# Side-chain swaps in an antibody Fv against an Ammoniphilus phosphatase-domain protein

The target is an Ammoniphilus protein containing a tyrosine-specific protein phosphatase domain, and the sequence may cover only one domain.

Target: MDRVKYNTLIPARIYIGSENDAQDMVDIAQCDVIIDLREEATRPSFSSENSRWIHIPLKDHITGQEALVREAIRTVTELYHQDKKIGIHCASGVCRTATIAIGVLIELKICKKMKEALEFVEMSRKQTALHPSLKKTLQNLYK

Starting Fv: VH: QVQLQQSGTELVMPGASVKMSCKASGYISTYDYVHWVKQRPGQGLEWIGSIKIDNGKTSHNEKFKGKATLTVDESSSTAYMQLSSLTSEDSAVYFCSRSGGDADTMGYWGQGTSVTVSS VL: DIVLTQSPAILSVSPGERVSFSCRASQNIELGLHWYQQRTNESPRLIIKYMFLLESGIPSRFSGSGSGTDFTLSINSVESEDIADYYCQQFLNPPWTFGGGTKLELK

The two are predicted to dock like this:
Amino acid sequence: MDRVKYNTLIPARIYIGSENDAQDMVDIAQCDVIIDLREEATRPSFSSENSRWIHIPLKDHITGQEALVREAIRTVTELYHQDKKIGIHCASGVCRTATIAIGVLIELKICKKMKEALEFVEMSRKQTALHPSLKKTLQNLYK
Amino acid sequence: QVQLQQSGTELVMPGASVKMSCKASGYISTYDYVHWVKQRPGQGLEWIGSIKIDNGKTSHNEKFKGKATLTVDESSSTAYMQLSSLTSEDSAVYFCSRSGGDADTMGYWGQGTSVTVSS
Amino acid sequence: DIVLTQSPAILSVSPGERVSFSCRASQNIELGLHWYQQRTNESPRLIIKYMFLLESGIPSRFSGSGSGTDFTLSINSVESEDIADYYCQQFLNPPWTFGGGTKLELK
Repeated sequence: MDRVKYNTLIPARIYIGSENDAQDMVDIAQCDVIIDLREEATRPSFSSENSRWIHIPLKDHITGQEALVREAIRTVTELYHQDKKIGIHCASGVCRTATIAIGVLIELKICKKMKEALEFVEMSRKQTALHPSLKKTLQNLYK
Repeated sequence: QVQLQQSGTELVMPGASVKMSCKASGYISTYDYVHWVKQRPGQGLEWIGSIKIDNGKTSHNEKFKGKATLTVDESSSTAYMQLSSLTSEDSAVYFCSRSGGDADTMGYWGQGTSVTVSS
Repeated sequence: DIVLTQSPAILSVSPGERVSFSCRASQNIELGLHWYQQRTNESPRLIIKYMFLLESGIPSRFSGSGSGTDFTLSINSVESEDIADYYCQQFLNPPWTFGGGTKLELK
């Protein structure tokens, strides 16, 4: 399988990808902040003097993470309102990353509902695969 | 409901300046941008520039640097555009728009301010 | 500057027909395209955002699609209220630019 590069969520503003895309988000997309959603991470997947690493450790495929998911969404939207360019990733960029991307699109009022937001994320990153556990978490946040 | 009310029609002589306003009513996010768009009679739309409500930072189409000056009064939810050194090429309708607190969309539009520069 | 080229300049159709509007960008703008409707003597009105998202209050007969440089706005059954000028607009890189517009009229 060919390696997939990062994708654009919001042009010029927010990018999404896998842990292997983090360096390119810094170097090519010129992100100011990298949001790392890997519970399993102990260090950044990029090297930079100028980009901030923010670690929000989500567990993949687990229910009951509403508070942490809300915190991650709020962190991204606050940085967006500060005119920061943001990269968001997890390990593969298909579930935890998609979960936060969906919430960000709703909070920024780009999308009204989860269905629209999921379609948007899938248009941006075709390999998106939202697991039922994190889908349920989003449903509890955005009834 | 968000509504944008723009100031009224301007009939002016060449070389003059005009300052128009765009006042928002209803709920408005402080993170909004106000965008200004020019439309000459029978022509398309042209972006002039944008200003962020909470900090006054501006972005201009290079074509309009020196022509248009954008300001904002956050306390009154009013944005202003001043056009200087008017010529007949500046005769147009000028729209303001706002996104309502998110991305680079123009979701809310004022009714437009018509400027006519007479000879 | 990113140039948006709309074609055709005028679309003449009968009520109930399907119509499509074309917008081509001078470079890849991803999904960074909006569509606006402007009826005579009115302000522009956002109808489609981010290439494909229908704005609130816009009838479902409107849809958007495309990829990268080629974008399409469609009305699957034109109604008389749809008579207007239609503009595409990119937001990837300043200056934000509009297409030249397409006028929709009824036969």

The site has a polar side, around target Y80, H81 and D83, which faces the heavy chain. The light chain covers a more hydrophobic side, formed by target P11 and I110 in loops and F120 and M123 on a helix. Numbering is sequential along each chain and follows no antibody scheme. All structures and binding outcomes here come from computation, with no experimental measurement behind them.

## Step 1. Light-chain Y50F and L53H

With light-chain Y50F and L53H, the Fv is far less likely to bind, by the model. Light-chain F50 still covers target I110 and F120 and adds P11. The more polar light-chain H53 keeps target F120 but loses the leucine's contacts with I110 and E116.

The pose shifts, breaking the hydrogen bonds from heavy-chain Y33 to target D83 and from light-chain K49 to the target K109 backbone. Poorer hydrophobic packing is a plausible cause, though the swaps cannot be separated. The starting design remains the current lead.

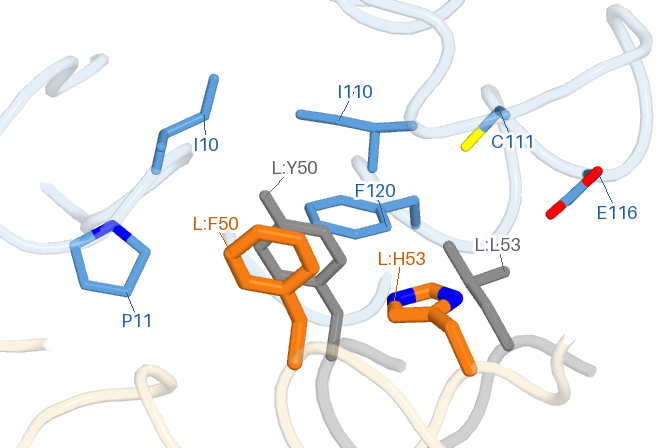
Light-chain Y50F and L53H near target P11, I110, E116 and F120, with old side chains gray, new ones orange and target residues blue. The close-ups each come from a single predicted structure, whose polar contacts are dashed; the discussion ignores those that don't recur across predictions.

## Step 2. Heavy-chain D104L and light-chain E30D

Heavy-chain D104L and light-chain E30D make binding more likely in the model. In CDR-H3, the aspartate only grazes target Y80, while the leucine lightly touches I10, P11 and R13 as well. The shorter light-chain D30 keeps the hydrogen bond to target T8 but no longer packs against it.

Heavy-chain D102 also gains a hydrogen bond to target Y80. Removing a charge beside largely nonpolar residues may help, but neither swap is tested alone. Both pass into the current lead.

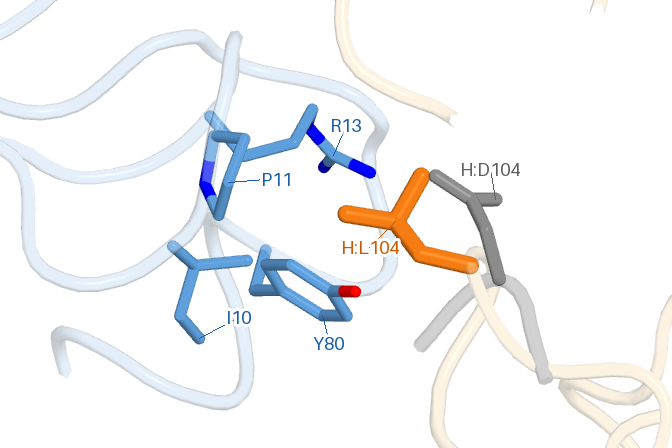
Heavy-chain D104L beside target I10, P11, R13 and Y80.

## Step 3. Heavy-chain D102Y and light-chain G32V, K49W and F52K

Combining heavy-chain D102Y with light-chain G32V, K49W and F52K leaves the Fv much less likely to bind, according to the model. The variant cannot be placed reliably, so only the old contacts are informative.

In the current lead, heavy-chain D102 hydrogen-bonds to target Y80, and light-chain K49, a framework residue, bonds to the backbone of target K109 and I110. Light-chain F52 rests on target F120 and M123, a surface probably ill suited to a charged lysine, and light-chain G32 brushes target P11. Any of the swaps could contribute, and none is kept.

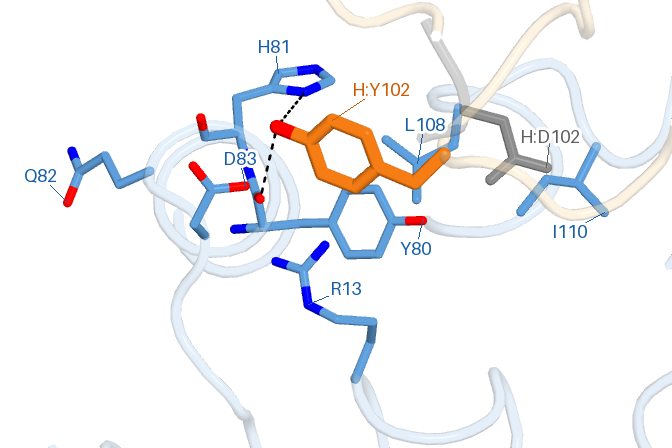
Heavy-chain D102Y with target Y80, H81, L108 and I110.

## Step 4. Heavy-chain Y31Q and light-chain G32P, Y50F and F52Y

The model rates a variant carrying heavy-chain Y31Q and light-chain G32P, Y50F and F52Y as far less likely to bind. Again, no dependable pose emerges.

The swaps remove the heavy-chain ring lying against target H81 and alter both light-chain rings that meet target F120, one losing a hydroxyl and the other gaining one. Proline in place of glycine may also constrain CDR-L1 near target P11. The cause is unresolved, and the current lead stands.

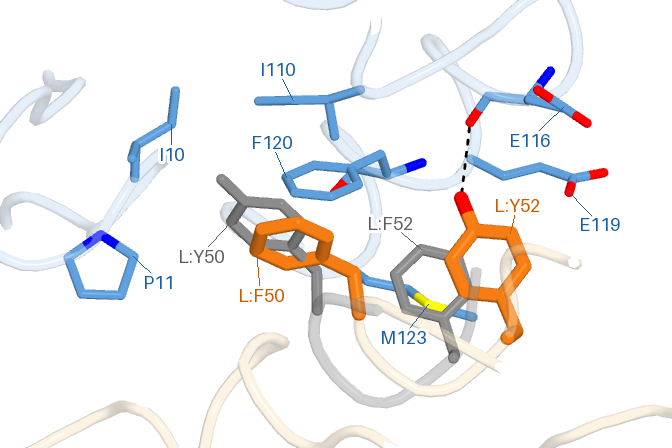
Light-chain F52Y and Y50F near target I110, E119, F120 and M123.

## Step 5. Heavy-chain Y31N, D102S and L104G and light-chain D30E

Heavy-chain Y31N, D102S and L104G, together with light-chain D30E, make the Fv less likely to bind, by the model. Heavy-chain N31 still meets target H81. However, heavy-chain S102 loses the hydrogen bond to target Y80 and the packing on I110, and heavy-chain G104 makes no lasting contact. Light-chain E30 touches target T8 without bonding to it.

Light-chain K49 also loses its bond to the target K109 backbone. Smaller CDR-H3 side chains may leave this region less well supported. The swaps are discarded.

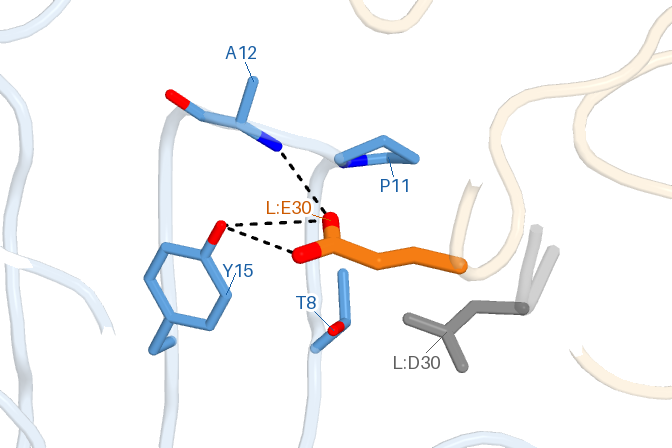
Light-chain D30E beside target T8, P11, A12 and Y15.

## Step 6. Heavy-chain K52R

Heavy-chain K52R leaves the modelled likelihood of binding about the same. Like lysine, arginine forms a salt bridge with target D83 and a hydrogen bond to the target H81 backbone, which suggests that either long, positive side chain serves here. A backbone bond from heavy-chain A103 to target Y80 disappears at no evident cost. The current lead keeps lysine.

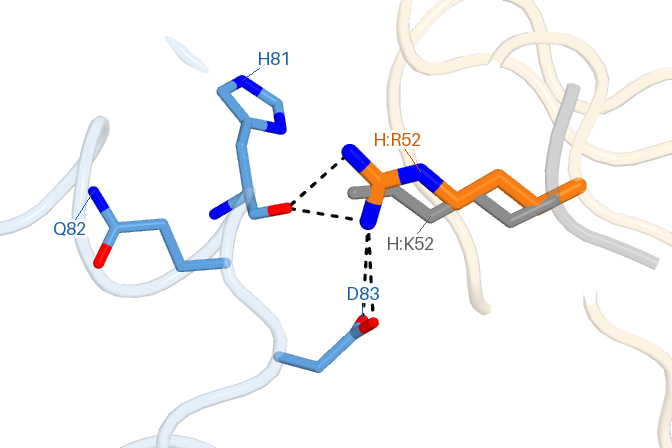
Heavy-chain K52R facing target H81, Q82 and D83.

## Step 7. Heavy-chain G101L

With heavy-chain G101L alone, the Fv is more likely to bind, by the model. Glycine has no side chain and makes only faint contact with target Y80, H81 and L108. Leucine packs against target H81 and L108, probably filling unused space between the ring and the aliphatic side chain.

Heavy-chain K52 also packs against target D83. The gain belongs to this single swap, which joins the current lead.

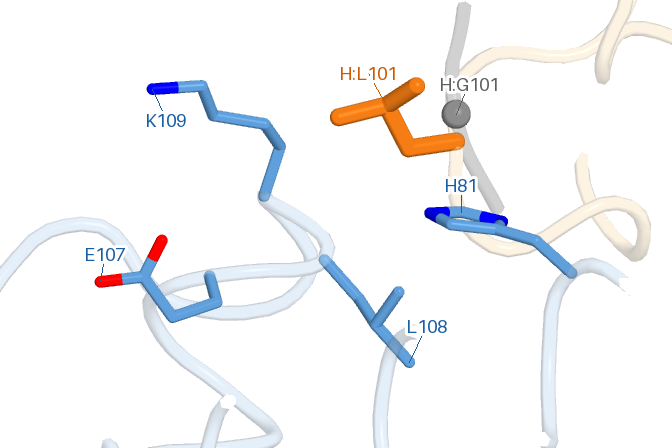
Heavy-chain G101L among target H81, E107, L108 and K109.

## Step 8. Heavy-chain Y31R and light-chain L31S, S56F and F91L

Heavy-chain Y31R with light-chain L31S, S56F and F91L gives an Fv that the model finds much less likely to bind. Some contacts are new: heavy-chain R31 forms a salt bridge with target E78 and a hydrogen bond to H81, and light-chain F56 lies against target K112.

In exchange, light-chain S31 gives up target F120 and M123, and light-chain L91 only skims target P11. The lost hydrophobic cover may outweigh the additions, and the current lead is retained.

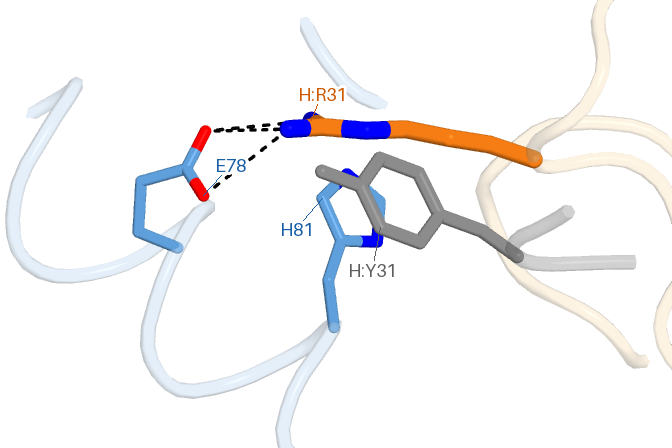
Heavy-chain Y31R beside target E78 and H81.

## Step 9. Heavy-chain G107A and light-chain L31M

After heavy-chain G107A and light-chain L31M, the Fv is about as likely to bind as the current lead, by the model. Heavy-chain position 107 has no stable target contact in either form. Light-chain M31, nonpolar and similar in size to leucine, covers the same target F120 and M123. Neither swap is adopted here.

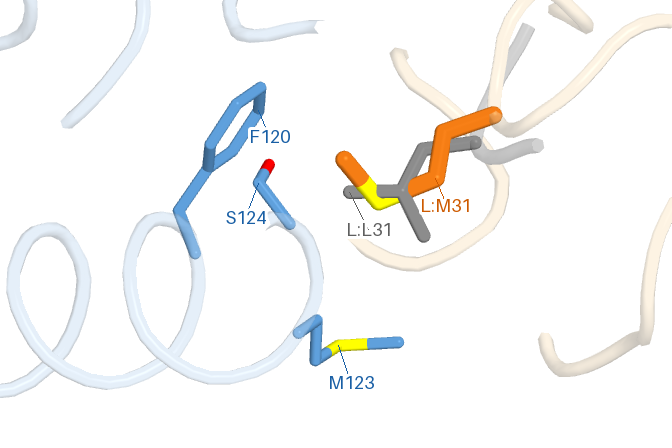
Light-chain L31M against target F120, M123 and S124.

## Step 10. Light-chain D30H and Y50I

Light-chain D30H and Y50I make binding far less likely in the model. Light-chain H30 loses what is by now a marginal contact with target T8. Light-chain I50 still reaches target I110 and F120, but light-chain L31 comes off target F120.

A branched side chain may support this cluster less well than tyrosine does, although the contacts hardly explain so large a drop. Both swaps are set aside.

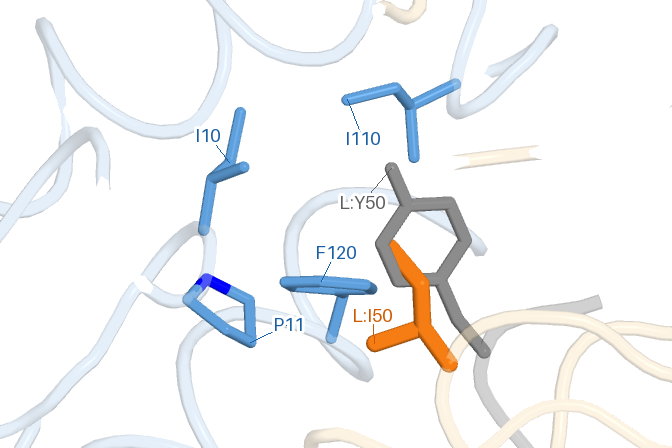
Light-chain Y50I near target I10, P11, I110 and F120.

## Step 11. Heavy-chain Y31V and light-chain L31M, F91V and L92E

The modelled chance of binding is essentially unchanged by heavy-chain Y31V with light-chain L31M, F91V and L92E. Heavy-chain V31 keeps contact with target H81, and light-chain M31 extends from target F120 and M123 to S124. Light-chain V91 and E92 both loosen their hold on target P11.

In this combination, neither the heavy-chain Y31 ring nor close CDR-L3 packing on target P11 appears essential, though gains and losses could be cancelling. The current lead stays.

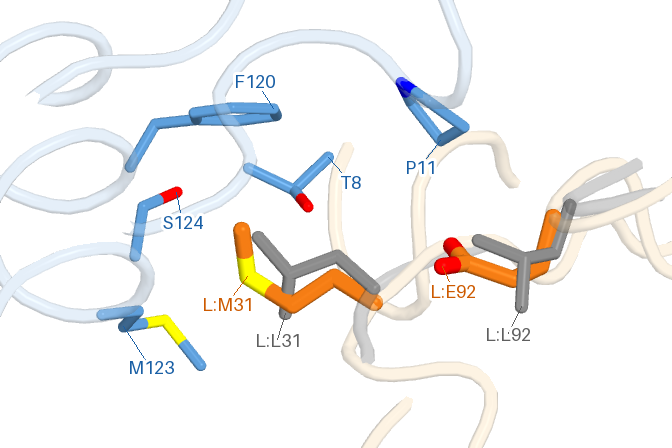
Light-chain L31M and L92E with target T8, P11, F120, M123 and S124.

## Step 12. Heavy-chain Y33S and K52E

With heavy-chain Y33S and K52E, the model considers the Fv much less likely to bind. Both positions normally engage target D83. Heavy-chain S33 loses the tyrosine's hydrogen bond, probably for lack of reach, and heavy-chain E52 replaces the salt bridge with a negative charge close to that aspartate.

The bond to the target H81 backbone goes too, and heavy-chain L101 leaves target H81 and L108. Charge repulsion and lost bonds plausibly act together, and the pair is dropped.

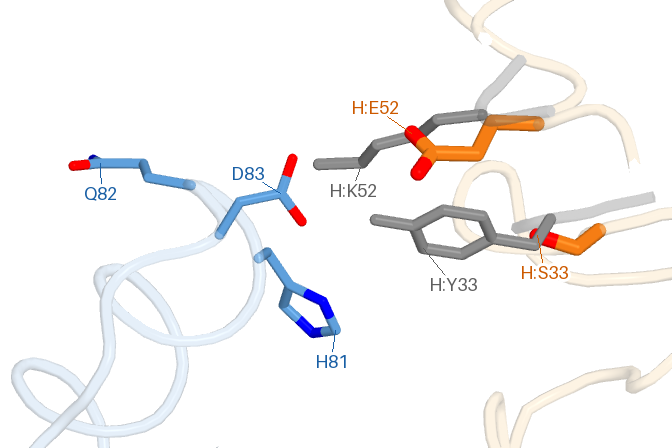
Heavy-chain K52E and Y33S facing target H81, Q82 and D83.

## Step 13. Light-chain L31M

On its own, light-chain L31M leaves the Fv no more or less likely to bind, by the model. Methionine and leucine both rest on target F120 and M123, so they appear interchangeable in this background. The current lead keeps leucine.

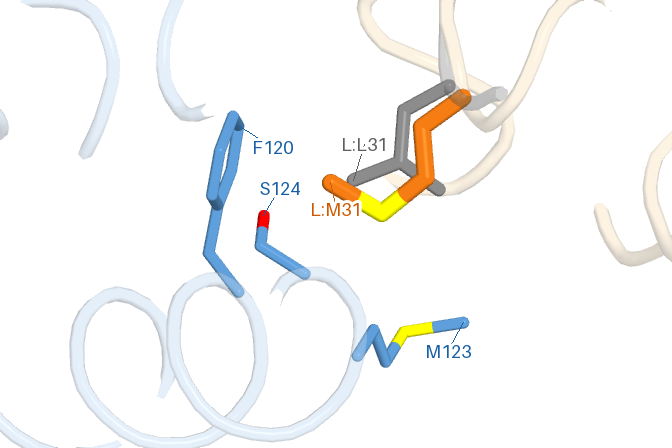
Light-chain L31M beside target F120, M123 and S124.

## Step 14. Heavy-chain K52N and L101F and light-chain Y50R and F91L

A variant with heavy-chain K52N and L101F and light-chain Y50R and F91L is far less likely to bind, in the model's estimate. Its position on the target is too uncertain to assign contacts.

Heavy-chain N52 cannot form the salt bridge to target D83, and heavy-chain F101 may crowd target H81 and L108. Light-chain R50 would bring a charge to nonpolar target I110 and F120, while light-chain L91 removes the ring that lay on target P11. These explanations remain conjectural, and nothing is carried forward.

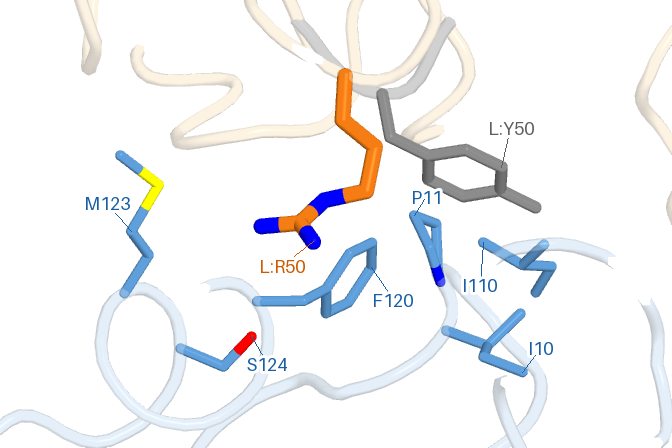
Light-chain Y50R, with the variant overlaid on the earlier design's pose, near target P11, I110, F120 and M123.

## Step 15. Heavy-chain Y31L and Y33W and light-chain K49R and F91Y

Heavy-chain Y31L and Y33W with light-chain K49R and F91Y make binding much less likely, by the model. Heavy-chain L31 stays on target H81 and light-chain Y91 on target P11, but heavy-chain W33 loses the bond to target D83. Light-chain R49 bonds to the target backbone at I110 instead of K109 and no longer packs on I110.

Heavy-chain K52 also loses its bond to the target H81 backbone, and heavy-chain L101 leaves target L108. These chemically conservative swaps may disturb hydrogen-bond geometry. The current lead is unchanged.

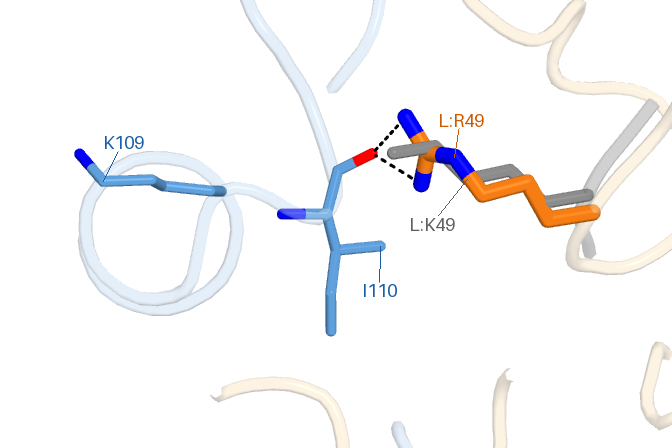
Light-chain K49R next to target K109 and I110.

## Step 16. Heavy-chain N55T and A103G and light-chain L31M and L92D

Heavy-chain N55T and A103G with light-chain L31M and L92D yield an Fv that is more likely to bind, by the model. Heavy-chain T55 sheds a faint contact with target D83, and heavy-chain G103 sheds similar ones with target R13 and Y80. Light-chain D92 only brushes target P11, where leucine packed, while light-chain M31 adds target S124 to F120 and M123.

The contacts do not explain the gain well: L31M is neutral alone, and it also reaches target S124 in step 11 with no net benefit. All four swaps enter the current lead as a group.

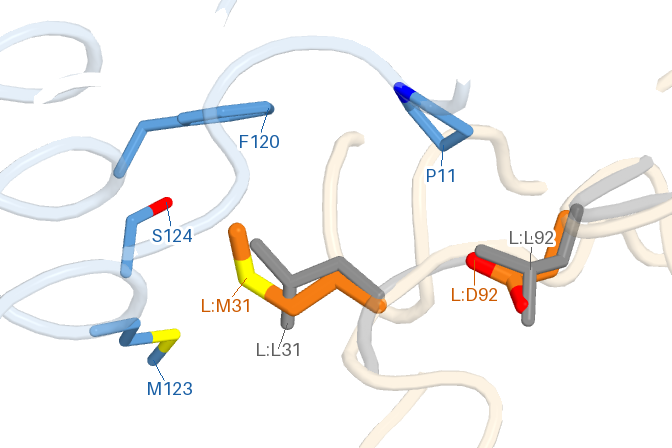
Light-chain L31M and L92D with target P11, F120, M123 and S124.

## The final design and what the target favors

The step 16 design is the best overall. It has a confidently predicted interface and is far more likely to bind than the starting Fv, by the model. It carries heavy-chain N55T, G101L, A103G and D104L and light-chain E30D, L31M and L92D.

Final Fv: VH: QVQLQQSGTELVMPGASVKMSCKASGYISTYDYVHWVKQRPGQGLEWIGSIKIDTGKTSHNEKFKGKATLTVDESSSTAYMQLSSLTSEDSAVYFCSRSGLDGLTMGYWGQGTSVTVSS VL: DIVLTQSPAILSVSPGERVSFSCRASQNIDMGLHWYQQRTNESPRLIIKYMFLLESGIPSRFSGSGSGTDFTLSINSVESEDIADYYCQQFDNPPWTFGGGTKLELK

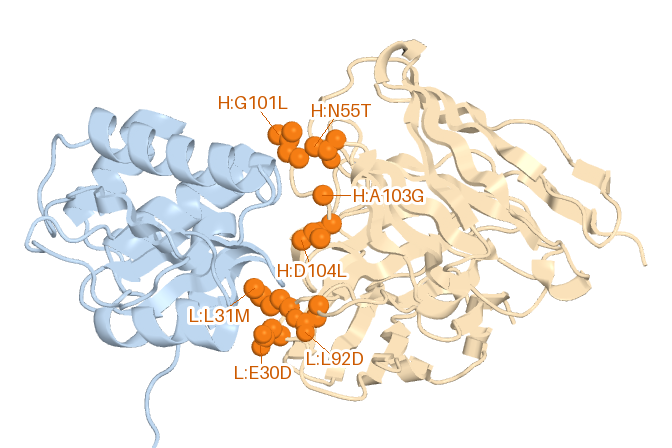
The final complex, with the target pale blue, the binder pale orange and side chains that differ from the start as orange spheres.

On the polar side, the predictions favor lysine or arginine at heavy-chain 52 and tyrosine at heavy-chain 33, both directed at target D83. Leucine at heavy-chain 101, against target H81 and L108, is the only gain traced to a single swap. Beside it, heavy-chain D102 packs on target I110 and bonds through its backbone to target Y80.

On the hydrophobic side, they favor light-chain Y50, F52 and L53 over the surface formed by target I110, F120 and M123, with leucine or methionine at light-chain 31. Light-chain K49 holds the backbone of target K109 and I110. Every variant altering light-chain 49, 50, 52 or 53 is predicted to fare much worse, though always with other swaps present. Heavy-chain 31 and light-chain 91 and 92 appear more tolerant.

The predictions argue against a negative charge facing target D83, small or polar replacements over target F120, and new peripheral contacts that come at the expense of central packing.